# Side-chain changes in a minibinder against a Roizmanbacteria protein

A helix-borne tryptophan marks one side of this site, where nonpolar helical residues adjoin a group of strands. The target was a pyridoxamine 5'-phosphate oxidase N-terminal domain-containing protein from Candidatus Roizmanbacteria, and the 67-residue binder met it mainly through two helices. All structures and binding outcomes here were computed, and none was measured.

Target sequence: MKNTKQRLLEYLKGLKFMSVATHDKHLWTAWVYYVIDDDFNLYFVSQPDTDHCKSILKNGEIACAIADSHQNVTDKKVGIQLYGTASQLTDLQQLRWMLNLWNKVNPGIDKIINLKNIQKKIIKSRVFKVVPQKIKWFNEELYKEKEFEVFHF

Starting binder: SDDDEDLSLEEMIEELEKLIPLMAEELRKVKEEAKKTGDEETFKMAAEMAEILMILKAKLAQYKAQQ

Modelled complex:
């Protein structure tokens, strides 16, 4: 049987979309698409000159809200409140290193996959990483009258 | 123009959808080797590969959202 932390990870992997709250001089919010790794880090792509990214680059402290936006008022409530730190990943030396290594250990892979054009497009990538410190998982069915569990990272 | 054409949105999605599973399998192999040997350099390689895989996944998600 899976513990509740593993169930939380599965819940987050099943969603795509989150609200990110940022703060530099004033509060701001934005919607982003995210992916999550097995350590609960979230990744999203945004242009650094957007308001939320400018805020992150000056003050990485963020909060996120994540839920399925199609919940009806009669559904059992499920959702996430997250506190953590966001930063822009440093470009892309790792990506160049990895693709070079991979071509070395898999000769001919560039004939199957257009690595050169992937690398060119991805090198200009603006990926931000969210490292969670605290996640509240509201789940009415799982927690009933307790409503939520808090996870610390 | 020259030989170097930019991939379209659909072409980028297709290429990433080919690359990501292959990289995930290579990551699995490197993690297995790291556990087997206990080698710190191999664990470091796995961590770097894992973050690169997340960059590719984040980019794929962005491209799909633009469709």
């Amino acid at each position: 049987m899976k513990n509740t932390k593993q169930r939380l990870l599965e819940y987050l992997k099943g969603l795509k979309f989150m609200s990110v709250a940022t703060h530099d001089k004033h509060l701001w919010t934005a919607w982003v698409y995210y992916v999550i790794d097995d350590d609960f880090n979230l990744y999203f792509v945004s242009q650094p000159d957007t308001d939320h990214c400018k805020s992150i680059l000056k003050n990485g402290e963020i909060a996120c809200a994540i839920a399925d936006s199609h919940q009806n008022v009669t559904d059992k409530k499920v959702g996430i409140q997250l506190y953590g730190t966001a930063s822009q990943l440093t470009d892309l030396q790792q990506l160049r290193w990895m693709l070079n290594l991979w071509n070395k250990v898999n000769p001919g892979i560039d004939k199957i996959i257009n690595l050169k054009n992937i690398q060119k497009k991805i090198i200009k990538s603006r990926v931000f990483k969210v490292v969670p410190q605290k996640i509240k998982w509201f789940n009415e069915e799982l927690y009933k009258e307790k409503e939520f569990e808090v996870f610390h990272f | 123009s020259d030989d170097d054409e930019d991939l379209s949105l659909e072409e980028m999605i297709e290429e990433l959808e080919k690359l990501i599973p292959l990289m995930a399998e290579e990551l699995r192999k490197v993690k297995e080797e790291a556990k087997k040997t206990g080698d710190e350099e191999t664990f470091k390689m796995a961590a770097e590969m894992a973050e690169i895989l997340m960059i590719l996944k984040a980019k794929l998600a962005q491209y799909k959202a633009q469709q």

Each round altered the current lead, initially the starting binder, and was compared with it.

## Leu19His + Lys57Asp + Ala61Glu

Leu19His + Lys57Asp + Ala61Glu ranked far lower, with no reliable pose. Binder Leu19 had rested against target Trp102, Ile113, Leu115 and Ile118, while Lys57 and, marginally, Ala61 met target Val35. Polar or charged replacements probably suited these greasy surfaces poorly.

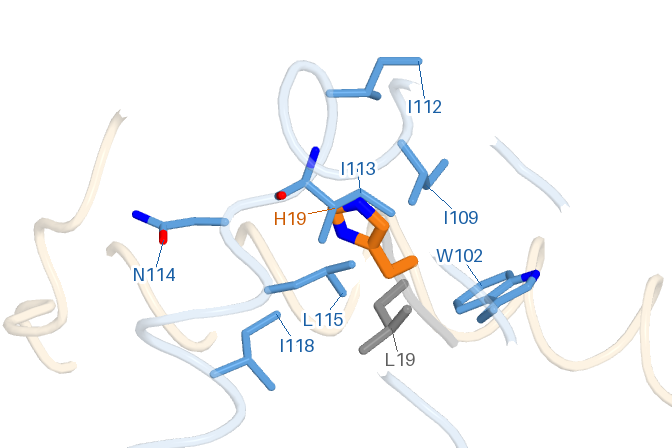
Leu19His overlaid on the earlier pose near target Trp102, Ile113 and Leu115, with old side chains gray, new ones orange and target residues blue. Only one of the repeated predictions is pictured each time, with dashes for its possible hydrogen bonds; the description keeps to bonds found in a majority of the models.

## Lys18Ile + Met23Phe + Glu26Ser

Lys18Ile + Met23Phe + Glu26Ser was predicted to be severely damaging. Binder Lys18 had hydrogen-bonded to the target's Ile112 backbone, and Met23 and Glu26 had leaned on target Trp102. The variant could not be placed confidently, leaving the cause unresolved.

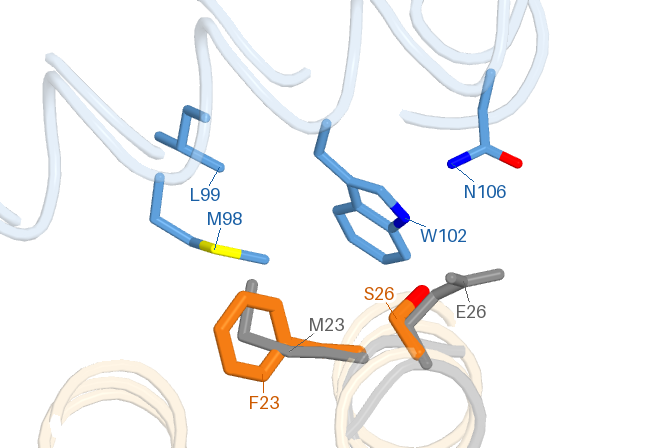
Met23Phe + Glu26Ser overlaid on the earlier pose beside target Trp102.

## Glu15Tyr + Glu48Leu + Lys57Val

Glu15Tyr + Glu48Leu + Lys57Val was a poorer predicted binder. Tyr15 still touched target Asn114 and Ile118 but lacked glutamate's hydrogen bond to the Asn114 backbone. Leu48 gained target Trp97 and Met98, and Val57 kept Val35. The extra packing perhaps failed to offset lost polar links, including binder Glu51's salt bridge to target Lys129.

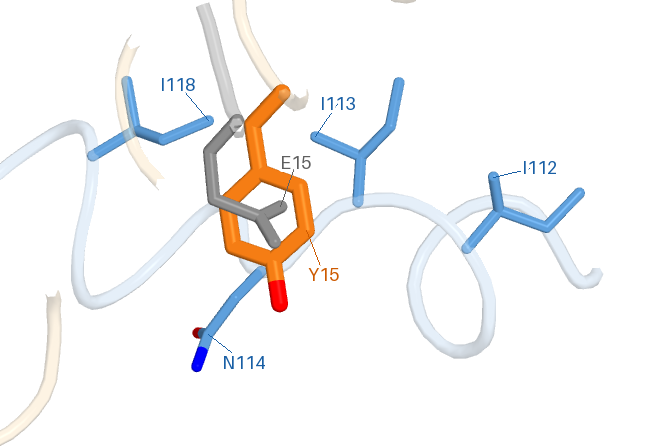
Glu15Tyr beside target Asn114 and Ile118.

## Glu5Arg + Leu7Asp + Leu56Asn

Glu5Arg + Leu7Asp + Leu56Asn ranked much lower and yielded no dependable pose. Binder Glu5 had grazed target Asn117, Leu7 had packed against it, and Leu56 had met target Ile122. Making both leucines polar may have weakened the interface or the binder's fold.

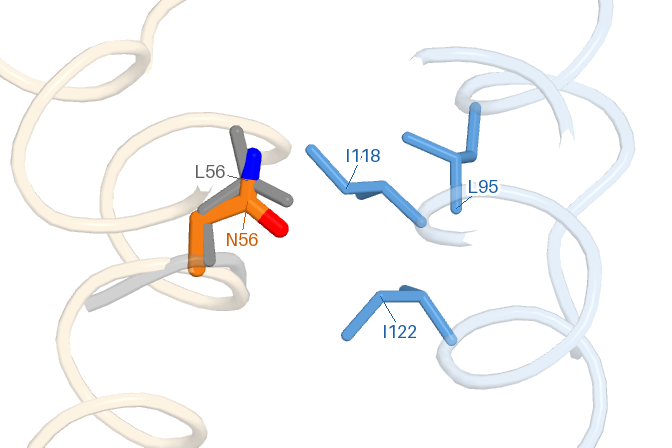
Leu56Asn overlaid on the earlier pose near target Leu95 and Ile122.

## Lys18Ile + Leu22Ala + Lys59Phe

Lys18Ile + Leu22Ala + Lys59Phe was predicted to improve binding greatly and became the current lead. Binder Lys59 had reached only target Ile122, whereas Phe59 also engaged Val45, Ser125 and Val127, plausibly because a ring filled this largely nonpolar patch. Ile18 traded a backbone hydrogen bond for packing on target Ile112, and Ala22 still touched Trp102. No change was tested alone.

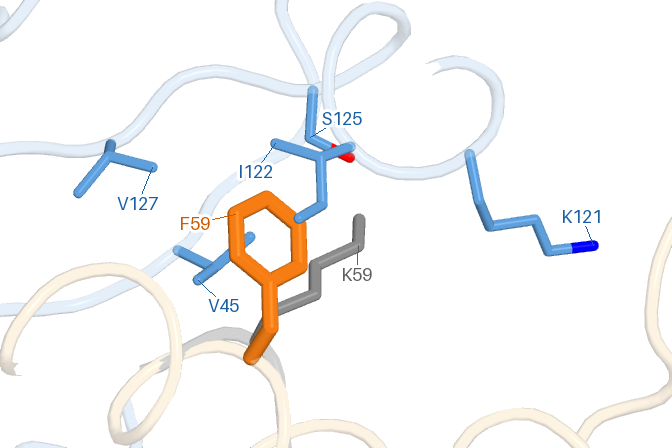
Lys59Phe among target Val45, Ile122, Ser125 and Val127.

## Met12Phe + Phe59Tyr + Ala65Ser

Met12Phe + Phe59Tyr + Ala65Ser was computed to be unfavorable. Phe12 retained target Ile118 and Lys121, and Ser65 retained Tyr33. Tyr59 added hydrogen bonds to target Ser125 and the Ile122 backbone. Burying its hydroxyl may have been costly, but the contacts offered no clear explanation.

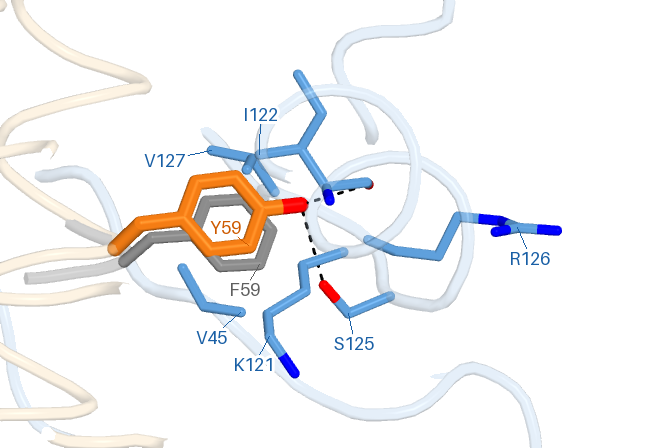
Phe59Tyr near target Ile122, Ser125 and Val127.

## Asp3Ser + Ala22Leu + Gln62Tyr

Asp3Ser + Ala22Leu + Gln62Tyr ranked higher and was carried forward as the current lead. Tyr62 kept glutamine's contact with target Val45 and added packing and a hydrogen bond with Gln47, a likely benefit of a ring with a polar tip. Binder position 3 had no persistent partner before or after, and the restored Leu22 merely brushed target Ile109 instead of meeting Trp102.

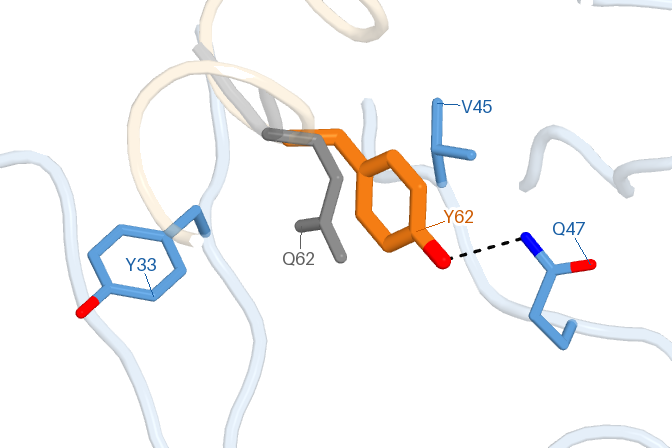
Gln62Tyr beside target Val45 and Gln47.

## Leu7Glu + Met54Gln + Tyr63His

Leu7Glu + Met54Gln + Tyr63His was a far poorer predicted binder, without a credible pose. Binder Met54 had lain across target Val35, Ile36, Asp37 and Tyr43. Leu7 had covered target Asn117 and Ile118, and Tyr63 had met Lys121. Each replacement was more polar, which probably undermined this packing.

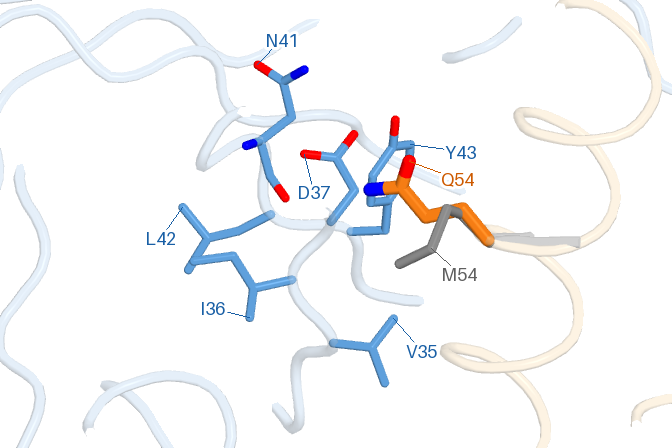
Met54Gln overlaid on the earlier pose near target Val35, Asp37 and Tyr43.

## Glu48Asp + Glu51Asp + Met54Ile

Glu48Asp + Glu51Asp + Met54Ile was predicted to impair binding. Asp48 lost the hydrogen bond to target Gln94, Asp51 lost both Leu89 and the Lys129 salt bridge, and Ile54 no longer reached Ile36. Charges were conserved, so shorter reach seemed the common problem.

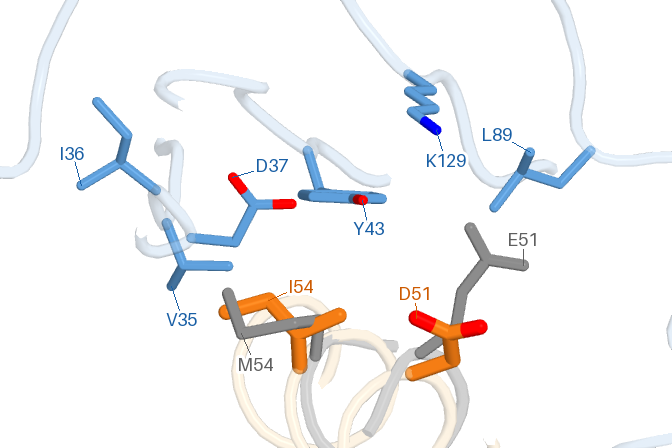
Met54Ile + Glu51Asp near target Tyr43, Leu89 and Lys129.

## Ile18Lys + Met23Phe + Tyr62Met

Ile18Lys + Met23Phe + Tyr62Met ranked lower. Lys18 regained its hydrogen bond to the target's Ile112 backbone but left Ile113, and Phe23 added Leu99 to its Trp102 contact. Met62 held only target Val45, and losing Gln47 may have outweighed the gains.

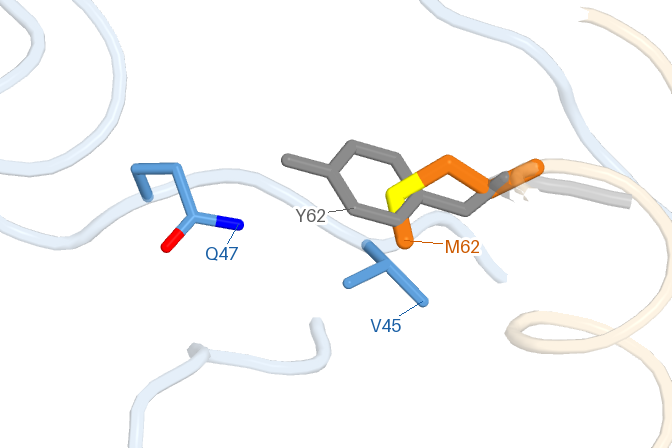
Tyr62Met beside target Val45 and Gln47.

## Glu15Asp + Leu22Ile + Glu48Met

Glu15Asp + Leu22Ile + Glu48Met was predicted to be tolerated, ranking about level, and the current lead stayed. Asp15 preserved the hydrogen bond to the target's Asn114 backbone, suggesting that either acid could serve. Ile22 reached target Trp102, while Met48 exchanged the Gln94 hydrogen bond for packing on Gln94 and Met98.

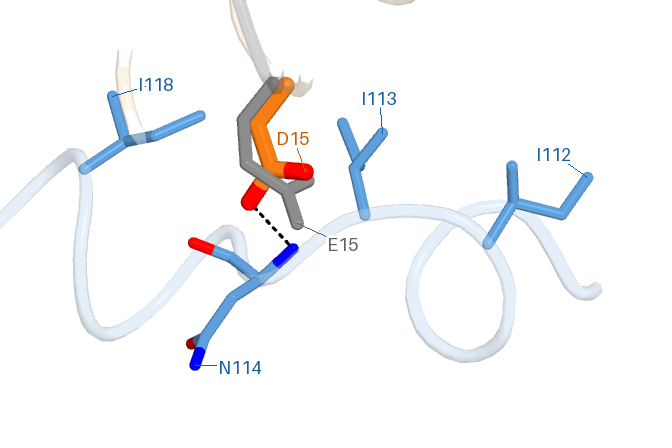
Glu15Asp beside target Ile113, Asn114 and Ile118.

## Met49Tyr + Glu51Phe + Leu56Val

Met49Tyr + Glu51Phe + Leu56Val was computed to be strongly unfavorable. Phe51 met target Tyr43 but gave up Leu89 and the Lys129 salt bridge. Tyr49 added target Trp102 to Met98, and Val56 lost a faint Leu95 contact. Binder Ile55, Lys57 and Ala58 also lost partners, suggesting that the second helix sat differently.

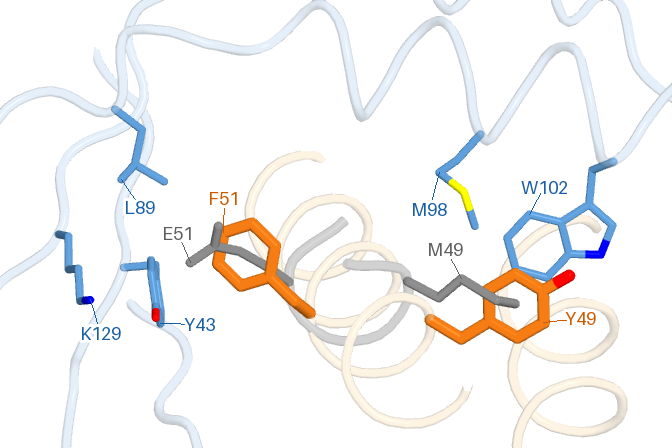
Glu51Phe + Met49Tyr near target Tyr43, Met98, Trp102 and Lys129.

## Glu48Met + Met49Leu + Phe59Gln

Glu48Met + Met49Leu + Phe59Gln ranked far lower. Gln59 hydrogen-bonded to target Ser125 but surrendered all the ring's packing, including Val45, Ile122 and Val127. That was the likeliest cause, since Leu49 kept target Met98 and Met48 had appeared in a tolerated variant.

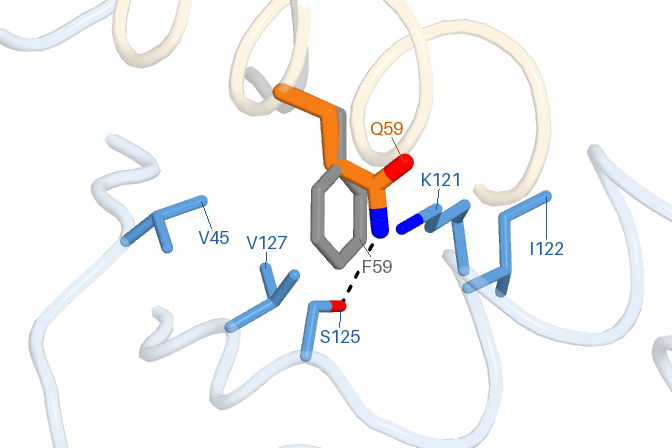
Phe59Gln among target Val45, Ile122, Ser125 and Val127.

## Glu15Phe + Ala58Leu + Tyr62Phe

Glu15Phe + Ala58Leu + Tyr62Phe was predicted to impair binding severely. Phe15 lost the hydrogen bond to the target's Asn114 backbone, and Phe62 lost Gln47. Leu58 spread from target Tyr43 onto Tyr34, Val35, Phe44 and Val45, which may have meant crowding rather than a better fit.

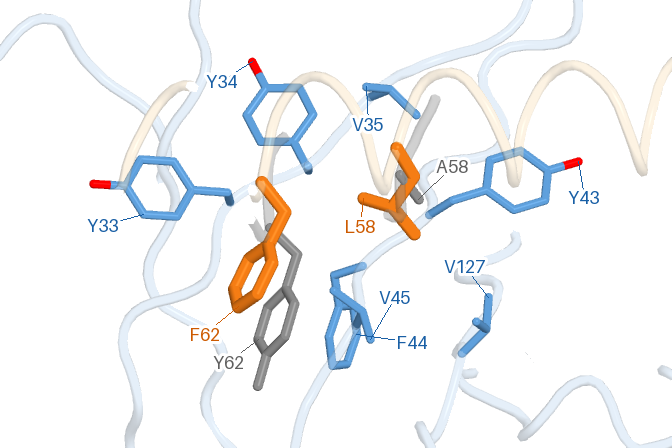
Ala58Leu + Tyr62Phe against target Val35, Tyr43 and Val45.

## Glu26Lys + Ala58Asp + Tyr62Ile

Glu26Lys + Ala58Asp + Tyr62Ile was a much poorer predicted binder, and its placement was uncertain. Binder Glu26 had only skimmed target Trp102 and Asn106. Asp58 would put a charge where alanine had met target Tyr43, and Ile62 could not reproduce tyrosine's hydrogen bond to Gln47.

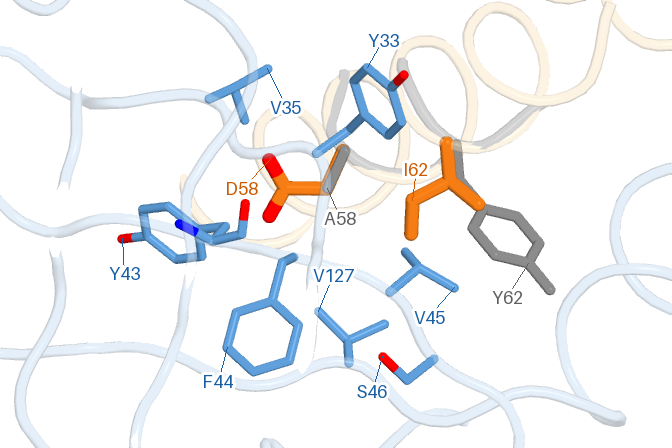
Tyr62Ile + Ala58Asp overlaid on the earlier pose near target Tyr43 and Val45.

## Glu26Met + Met54Arg + Ile55Trp

Glu26Met + Met54Arg + Ile55Trp was predicted to be highly damaging, with no trustworthy pose. Binder position 26 had been peripheral. Arg54 would bring charge to methionine's seat on the target strands, and tryptophan was perhaps too bulky where Ile55 had met target Leu89 and Val127.

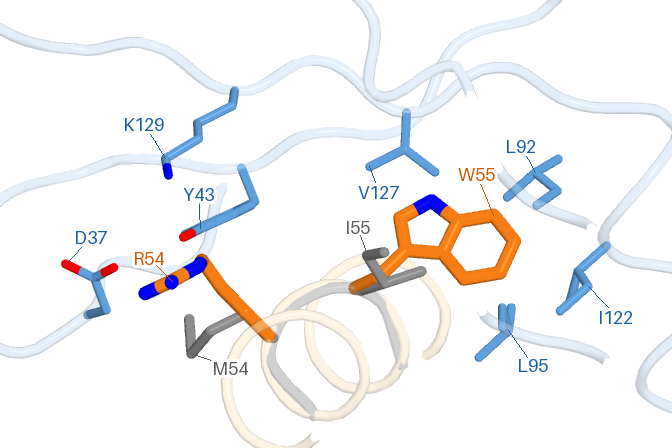
Ile55Trp + Met54Arg overlaid on the earlier pose near target Asp37, Tyr43 and Val127.

## What the predictions favor

The best design carried Asp3Ser + Lys18Ile + Lys59Phe + Gln62Tyr. It ranked far above the start, with a confidently predicted interface.

Final binder: SDSDEDLSLEEMIEELEILIPLMAEELRKVKEEAKKTGDEETFKMAAEMAEILMILKAFLAYYKAQQ

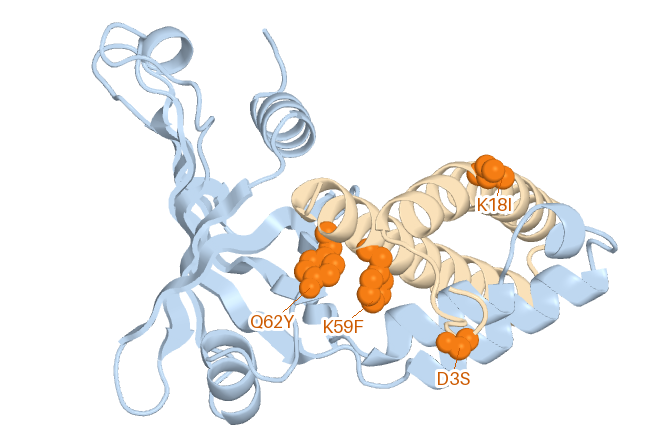
The final complex, target pale blue and binder pale orange, with side chains that differ from the start as orange spheres.

Because changes came in groups, preferences at single positions remain inferences. The predictions favor a nonpolar core on the binder's second helix: Phe59 against target Val45, Ile122 and Val127, Met54 across the strands, Ile55 by Leu89, and a small Ala58 against Tyr43. Elsewhere they favor hydrophobic residues at binder positions 7, 18 and 19, facing the target's Ile113 to Ile118 stretch.

Around this core, the preferred polar groups are binder Tyr62 for target Gln47, a full-length Glu51 for Lys129, and an acid at position 15 for the Asn114 backbone. Binder positions 22 and 48 appear more permissive. The predictions argue against polar or charged replacements in the core, extra bulk at 55 or 58, and aromatic rings in place of the acids at 15 and 51.